Antibody variants against an SseB-like protein

A tryptophan on a β-strand stands out in the binding site of this target, a type III secretion system (T3SS) SseB-like protein from Actinomycetes. The site also takes in an acidic loop, several helices and further strands. The binder is an antibody Fv, and each variant is compared with the best design so far. Every structure here, and every rise, fall or lack of change in binding, is computed rather than measured.

Target sequence: MSQQPERPPGPPITEEMREQARQTPDSWLYIVDPGYQESGENIPPEGVVGAYRIDSEGEIDEEFHHNDEYEPSEQSITMPEPTNELERVLQRVATGEAPEADLPPAVLDSDLLLYAPETDDDAIYAAEMTDGSRLVPACTSVARVPEGWPGYRTVPGSALPELLDGLDLGLNLDEGLRAVIPHSVIMETAASRG

Starting design: VH: QVQLVQSGAEVKKPGASVKVSCKASGYIVTNPKVNWVRQAPGQGLEWMGWIDPDDGDTNYAQKVQGRVTMTADTSTSTAYMDLRSLRSDDTAVYYCARPPNYRHKGVMAVWGQGTTVTVSS VL: DIVMTQTPLSLSVTPGQPASISCKSSQSPPPFNVETYAYWYLQKPGQPPQLLIYKTSNRASGVPDRFSGSGSGTDFTLKISRVEAEDVGIYYCMQRHASTPTFGQGTKVEIK

Co-folded model of the target and the binder:
């Protein structure tokens, strides 16, 4: 059984694409990231997602050839729509558009949803990681709360320095875009704002 | 900025296995593909493979296919490389390396300090 | 399999003089290919590799402007306009194909 998922398929092949292909046999049908098309300039290598082969009879071969140099435009990065400023900061850090140092202040300025077995439970619950470390699971919004959570409590980020009690903060651990922020960094950030 | 911290040096006998860890420190926002690159004494850089932490996808160099397993734990931001059936020519410094973010794929801008693995009888 | 061939393999340079390293890929760009990029790394003695040049011609953060990269297709060049003592080490070019990085053999740069 393979543990290597196949690369994503290309976009659906439309009849318009097939009509274009019939006019350009023995060539390539390039798929360009829409964020690069609006410049009015030549498309750089990193703007090409990939291509379909058009055979000598003008038929499209459905194998999609991925471009190893492709860099998604901001609008093409597959991330959940951000619901608040903390999530916007998280995404900007993930794309390299903001420094990581922007994240701890944004956490302190936000409400967080901490894992709890019941909504009114005011205790702190830690998850044990595979390396034996422990951290506090939290979500950046209701939209990020996993279906498997029995509940959560909402806390202001400004309470985290006292609340975490030496445990690191784990944000959105069930999502593709996640963060772990050391308690010491949260403490230092809070102290510097004092 | 993110730093990659690797496990300590290992001395192994032929036929044994070694598991090297690579932990990202700092504010761990992304889990881009982690590459493993080794360097035998006096030799050049040799790419061994990568692991995509988000879905577990891997790609291994032909030379080590069948002897290597790369894994990752996104909750601890740690990647692992397990090399089995060690031979003396596996003696090398093993590096982990990754892109700085999701947009600059394939740019190995962040490197671990290296883990020396010595295989001797 | 792709092979990245560097020339020269060793270079001895008087301080302040220029140096040039060539890198040639054994594989032509794929038929649909737009431009293929090269990447350059410096490994100083006793250190891990560090990125110098990405996407053929862009300097990584903190890299002095005496380093420049150029090229296209299968032929790429790294130039150092004035070699300094801190530039000593082994330079590697790299290219990706099918998501697989391949390094050149390395070019050792020394000061005369």
């Amino acid at each position: 059984m393979s543990q290597q998922p196949e690369r994503p398929p290309g976009p659906p092949i439309t009849e318009e694409m097939r009509e274009q292909a019939r006019q350009t046999p023995d060539s390539w049908l390039y798929i360009v990231d829409p964020g690069y098309q609006e410049s009015g300039e030549n498309i750089p290598p990193e703007g090409v997602v990939g291509a379909y082969r058009i055979d000598s009879e003008g038929e499209i071969d459905e194998e999609f050839h991925h471009n190893d140099e492709y860099e998604p435009s901001e609008q093409s990065i597959t991330m959940p729509e951000p619901t608040n400023e903390l999530e916007r900061v998280l995404q900007r850090v993930a794309t390299g558009e903001a420094p990581e140092a922007d994240l701890p202040p944004a956490v302190l300025d936000s409400d967080l949803l901490l894992y709890a077995p019941e909504t009114d439970d005011d205790a702190i619950y830690a998850a044990e990681m595979t390396d034996g470390s422990r951290l506090v699971p939290a979500c950046t919004s209701v939209a990020r709360v996993p279906e498997g959570w029995p509940g959560y409590r909402t806390v202001p980020g400004s309470a985290l320095p006292e609340l975490l009690d030496g445990l690191d903060l784990g944000l959105n651990l069930d999502e593709g875009l996640r963060a772990v922020i050391p308690h010491s960094v949260i403490m230092e950030t809070a102290a510097s704002r004092g | 900025q993110v730093q990659l911290v690797q496990s300590g040096a290992e001395v192994k006998k032929p036929g044994a296995s070694v598991k090297v860890s690579c932990k990202a420190s700092g504010y761990i926002v992304t889990n881009p593909k982690v590459n493993w690159v080794r360097q035998a004494p006096g030799q050049g850089l040799e790419w061994m493979g990568w692991i995509d932490p988000d879905d577990g996808d891997t790609n291994y160099a032909q030379k080590v296919q069948g002897r290597v397993t790369m894994t990752a734990d996104t909750s601890t931001s740690t990647a692992y490389m397990d090399l089995r059936s060690l031979r003396s020519d596996d003696t090398a410094v093993y590096y982990c390396a990754r892109p700085p973010n999701y947009r600059h794929k394939g740019v190995m801008a962040v490197w671990g300090q290296g883990t020396t693995v010595t295989v001797s009888s | 399999d792709i092979v990245m061939t560097q020339t020269p393999l060793s270079l001895s340079v008087t301080p302040g003089q220029p140096a040039s390293i060539s890198c040639k890929s054994s594989q032509s760009p794929p038929p649909f290919n737009v431009e293929t990029y090269a990447y350059w790394y410096l490994q100083k003695p006793g250190q891990p590799p560090q990125l110098l040049i990405y996407k053929t011609s862009n300097r990584a953060s903190g890299v002095p402007d005496r380093f420049s990269g150029s090229g296209s297709g299968t032929d790429f060049t790294l130039k150092i306009s004035r070699v300094e003592a801190e530039d000593v080490g082994i330079y590697y070019c790299m290219q990706r194909h099918a998501s697989t990085p391949t390094f050149g053999q390395g070019t050792k740069v020394e000061i005369k």

Binder residues are marked HC (heavy chain) or LC (light chain), and unmarked residues belong to the target. Numbering is sequential along each chain and follows no antibody scheme.

1. LC R96, in CDR-L3, forms a salt bridge with E69 and a hydrogen bond to the backbone of D68. What does LC R96→N do? Computed binding goes down, and the starting design stays. The variant cannot be placed reliably on the target, but a short, neutral asparagine probably lacks the reach and charge that suit this acidic loop.

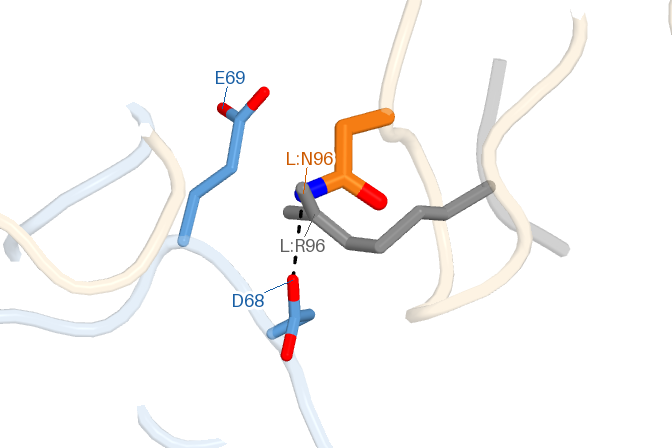
LC R96→N beside D68 and E69, with the old side chain gray, the new one orange and target residues blue. These views use one predicted model apiece and draw its polar contacts as dashes; the description keeps to bonds found in a majority of the models.

2. Also in CDR-L3, LC S99 hydrogen-bonds to D68 through both backbone and side chain. How does LC S99→V fare? Predicted binding is about the same, and serine stays. The binder shifts, valine rests against H65 and N67, and HC D57 gains a salt bridge with R7. These contacts may offset the loss of the serine's bonds and of some packing elsewhere.

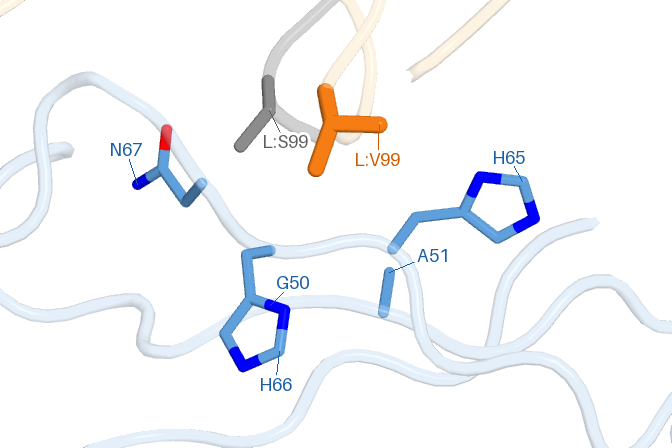
LC S99→V near H65, H66 and N67, with the old binder laid onto the new pose.

3. HC R103, in CDR-H3, lies against T95 and pairs with E97. What follows from HC R103→Y? This design is expected to be a weaker binder and is set aside. Its contacts are uncertain, though losing a flexible, positive side chain beside an acidic surface is a plausible cause.

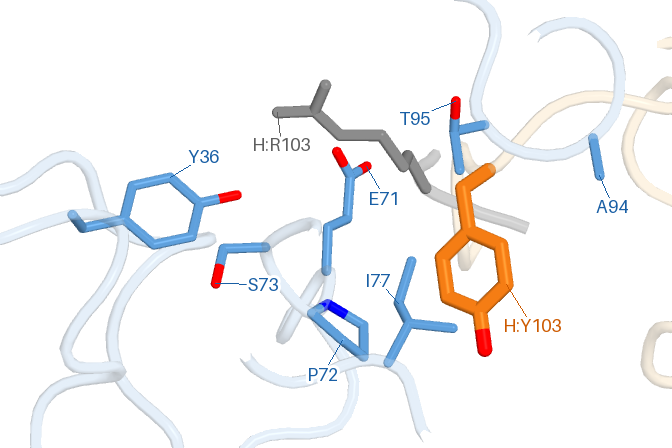
HC R103→Y with E71, P72, A94 and T95 among the surrounding residues.

4. HC P100 in CDR-H3 has no lasting target contact, while LC F32 in CDR-L1 nestles among W28, Y30, A51, H65 and N67. What is the effect of HC P100→K/LC F32→E? The pair is computed to be unfavorable, and neither change is kept. No dependable model of the complex emerges. Removing proline could loosen CDR-H3, and glutamate could sit poorly among aromatic rings, but the two effects cannot be separated.

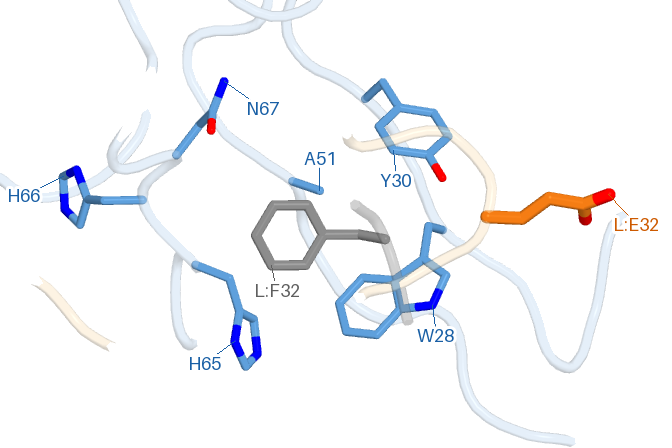
LC F32→E near W28, Y30 and H65, with the variant laid onto the earlier design's pose.

5. HC G26, in CDR-H1, only grazes V180 and P182. Does HC G26→F make a difference? Computed binding holds level, so glycine remains. The ring settles against P182, and HC V29 gains a backbone hydrogen bond with R178, while LC Y37 loses its backbone bond to E69. The exchanges appear to balance.

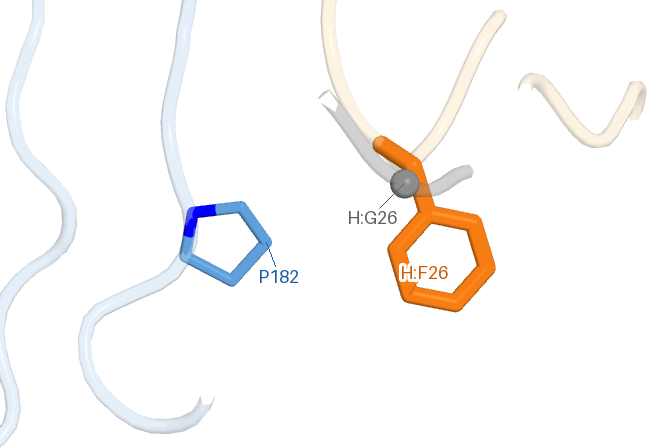
HC G26→F beside P182.

6. HC I28, in CDR-H1, shares a backbone hydrogen bond with V180, and LC F32 occupies the patch around W28 and Y30. What comes of HC I28→E/LC F32→S? The result is a predicted loss, and both changes are dropped. The binder's placement is too uncertain to give contacts. Each change replaces a hydrophobic side chain with a polar one, and either or both could be responsible.

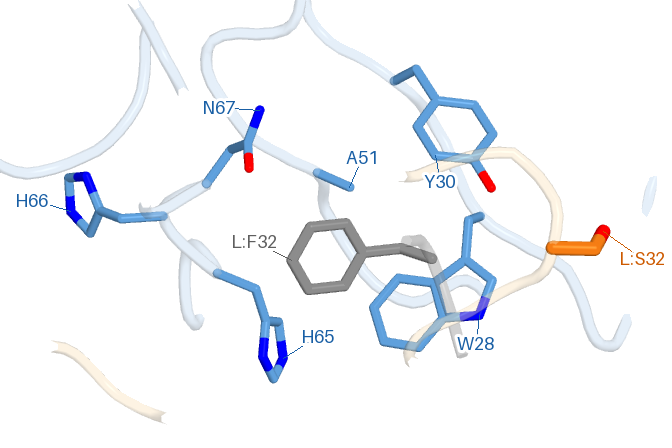
LC F32→S near W28, Y30 and A51, with the variant laid onto the earlier design's pose.

7. HC I28 meets the target through that backbone bond to V180. What happens with HC I28→V alone? Computed binding goes up, making this the best design so far. Valine tucks against the helix residues L90, V93 and A94, taking over from HC V29, and its backbone bonds to E100. HC Y27 now pairs backbone to backbone with V180, and HC V29 with R178. The smaller side chain seems to let CDR-H1 slip by one residue and align better with the target strand.

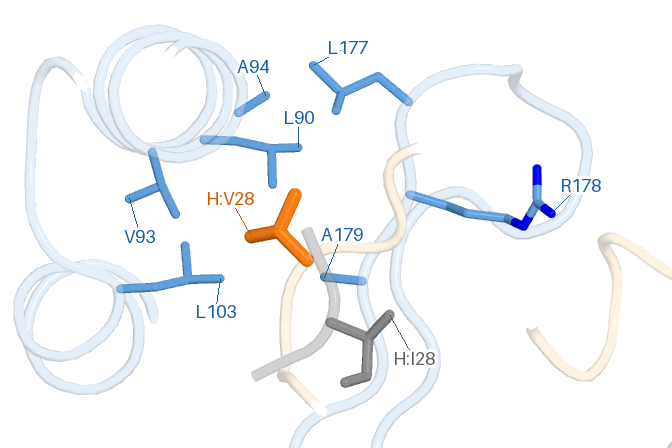
HC I28→V among L90, V93, A94 and L103.

8. HC Y102, in CDR-H3, makes a backbone hydrogen bond with A94. How does HC Y102→L compare? It is computed to be favorable and is carried forward with HC V28. Leucine preserves the bond and adds packing against I77 and A94. Elsewhere, LC Y37 gains a backbone bond to E69, and HC R103 leaves T95. A compact aliphatic group probably fits this nonpolar spot better than a long phenol.

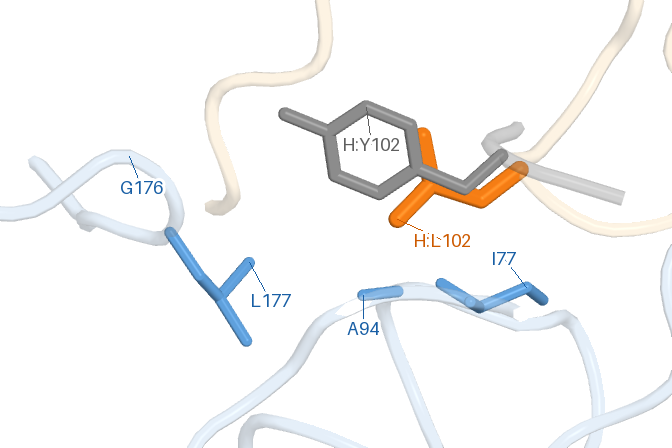
HC Y102→L near I77, A94, G176 and L177.

9. HC V28 now sits against L90, V93 and A94, and LC F32 still covers the W28 patch. What does HC V28→F/LC F32→Q bring? The predicted loss is large, and the pair is discarded. The binder shifts and CDR-H1 returns to its former alignment: HC F28 pairs with V180, while HC Y27 and HC V29 lose their backbone bonds to the strand. LC Q32 bonds to the backbone of W28 and Y30. Phenylalanine may be too bulky for the valine's place, although this design isolates neither change.

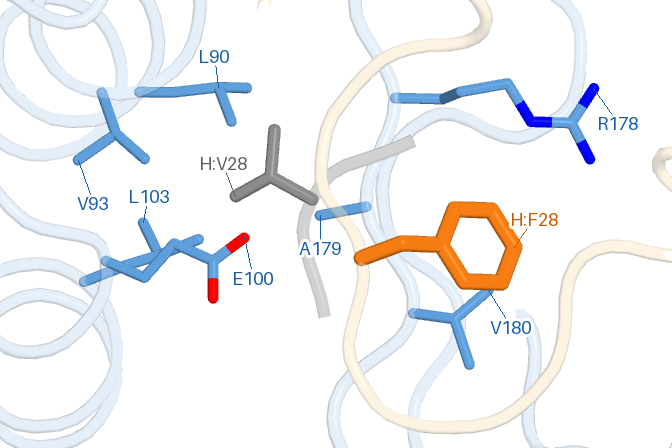
HC V28→F with L90, V93, E100 and V180.

10. LC Y37, in CDR-L1, touches P45 and E69 and hydrogen-bonds to both E46 and, through its backbone, E69. What is the result of LC Y37→W? The change is computed to be neutral and is not adopted. Tryptophan lies against P45, E46 and E69 without those bonds, so its broader ring may make up for them.

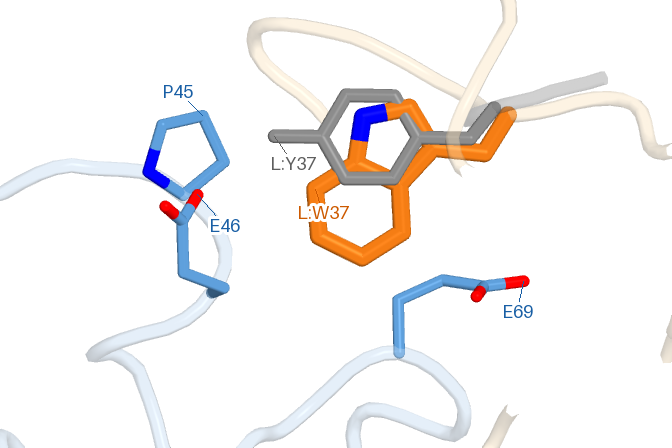
LC Y37→W beside P45, E46 and E69.

11. HC N101 in CDR-H3 rests on T95 and G96, and LC R96 pairs with E69. Where does HC N101→D/LC R96→E lead? The design is expected to be a weaker binder, so both residues stay as they were. Aspartate keeps the same neighbors, but LC E96 loses the salt bridge and lies near E71. The binder shifts, and LC Y37 loses its bond to E46. Charge repulsion would fit the earlier result at LC R96, though the aspartate may also contribute.

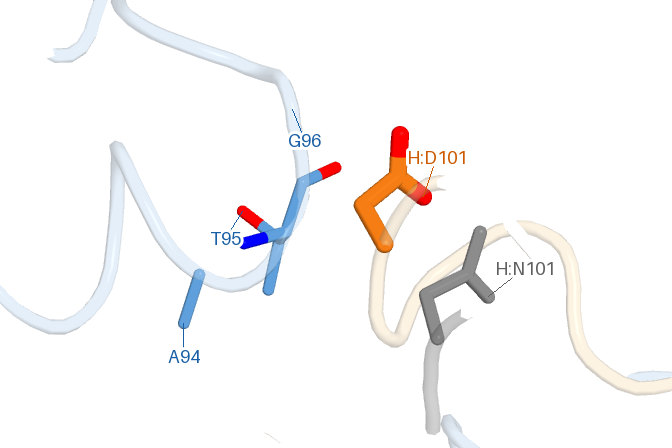
HC N101→D beside A94, T95 and G96.

12. In CDR-H1, HC V29 lies along R178 and shares a backbone bond with it, while HC T30 just brushes A94. How does HC V29→D/HC T30→F turn out? It gives a large predicted gain and becomes the best design so far. Aspartate retains the valine's contacts and adds a salt bridge with R178, to which HC N31 now also hydrogen-bonds. Phenylalanine only skims A94, G176 and L177. The contacts suggest the charge pair as the reason, but neither change is tested alone.

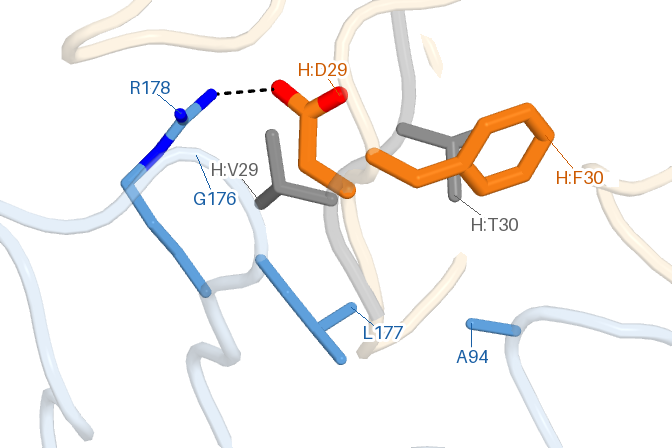
HC V29→D/HC T30→F near A94, G176, L177 and R178.

13. LC S99 now holds D68 through its backbone only. Does LC S99→Y matter? Computed binding is essentially unchanged, and serine is retained. Tyrosine gives up the D68 bond and leans on R7, apparently another even trade at this position.

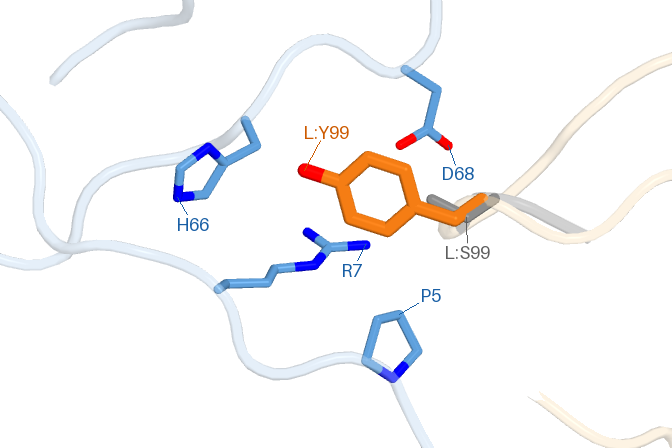
LC S99→Y near P5, R7, H66 and D68.

14. LC Y37 contacts P45 and E69 and offers a hydrogen bond to E46. What happens when LC Y37→F removes its hydroxyl? Neither a gain nor a loss is predicted, and tyrosine stays. Phenylalanine fits against P45, E46 and E69, and LC R96 gains a bond to the D68 backbone. Together with the tryptophan variant, this suggests that an aromatic ring is enough here.

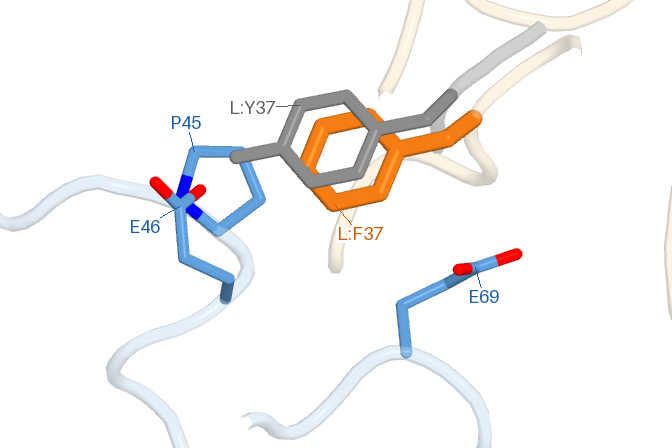
LC Y37→F beside P45, E46 and E69.

15. LC E35, in CDR-L1, makes only glancing contact with P45. What does LC E35→Y do? The design is expected to bind about as well and is not carried forward. Tyrosine reaches Y30, P45 and V48, but LC V34 loses its hold on P45 and V48. One residue seems simply to replace its neighbor on the same surface.

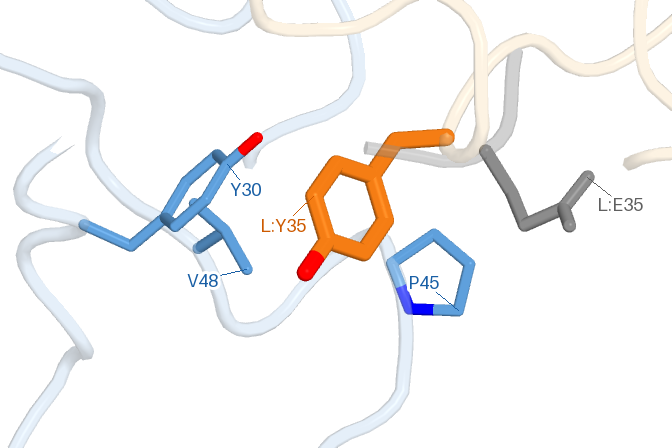
LC E35→Y near Y30, P45 and V48.

16. LC F32 is surrounded by W28, Y30, A51, H65, H66 and N67, and its backbone bonds to Y30. How does LC F32→K fare? Computed binding stays about level, and phenylalanine remains. Lysine finds no stable partner and the binder shifts, with LC Q27 bonding to Y30 and LC N33 to the I43 backbone. LC V34 leaves P45 and V48, and LC K55 loses its salt bridge with E46. The contacts do not readily explain so small an effect, which cautions against blaming LC F32 substitutions alone for the earlier paired losses.

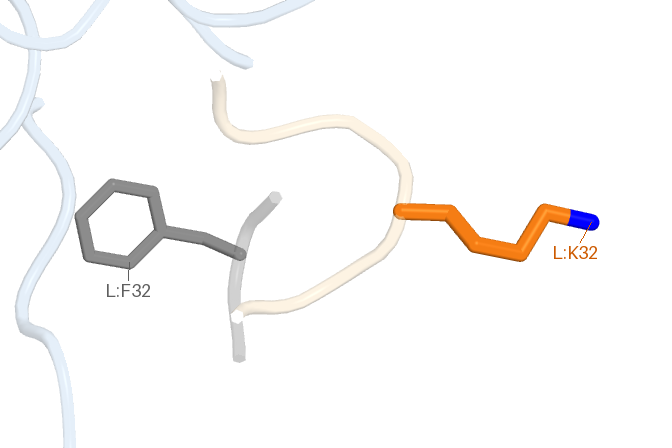
LC F32→K, with the old binder laid onto the new pose and no target residue close enough to draw.

The best design overall is design 12, which carries HC I28→V/HC V29→D/HC T30→F/HC Y102→L and an unchanged light chain. It is expected to be a far stronger binder than the start, and its interface is modeled with confidence.

Final design: VH: QVQLVQSGAEVKKPGASVKVSCKASGYVDFNPKVNWVRQAPGQGLEWMGWIDPDDGDTNYAQKVQGRVTMTADTSTSTAYMDLRSLRSDDTAVYYCARPPNLRHKGVMAVWGQGTTVTVSS VL: DIVMTQTPLSLSVTPGQPASISCKSSQSPPPFNVETYAYWYLQKPGQPPQLLIYKTSNRASGVPDRFSGSGSGTDFTLKISRVEAEDVGIYYCMQRHASTPTFGQGTKVEIK

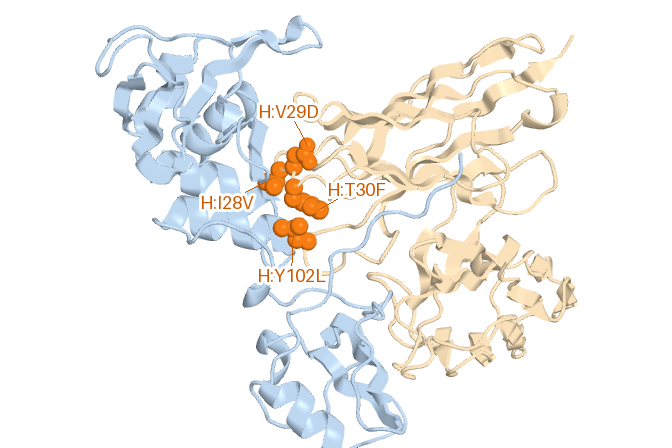
The whole final complex, with the target pale blue, the binder pale orange and side chains that differ from the start as orange spheres.

Against this target, the predictions favor a CDR-H1 that pairs with the strand at V180 and R178 through the backbones of HC Y27 and HC D29. Between them, a small hydrophobic residue, HC V28, suits the helix face at L90 and V93. An acidic HC D29 facing R178 is favored together with HC F30, though their separate shares are unknown. In CDR-H3, the preference is for aliphatic HC L102 beside A94 and for arginine over tyrosine at HC position 103.

On the light chain, the predictions favor positive LC R96 facing the acidic loop at D68 and E69, and they accept tyrosine, phenylalanine or tryptophan at LC position 37. The substitutions tried at HC G26, LC E35 and LC S99 add contacts without a predicted benefit, and even the closely surrounded LC F32 can give way to lysine. The changes to avoid are removing the charge of LC R96 or HC R103 and, on the less certain evidence of paired changes, placing a bulky or acidic residue at HC position 28, lysine at HC position 100 or an acid beside E69 and E71.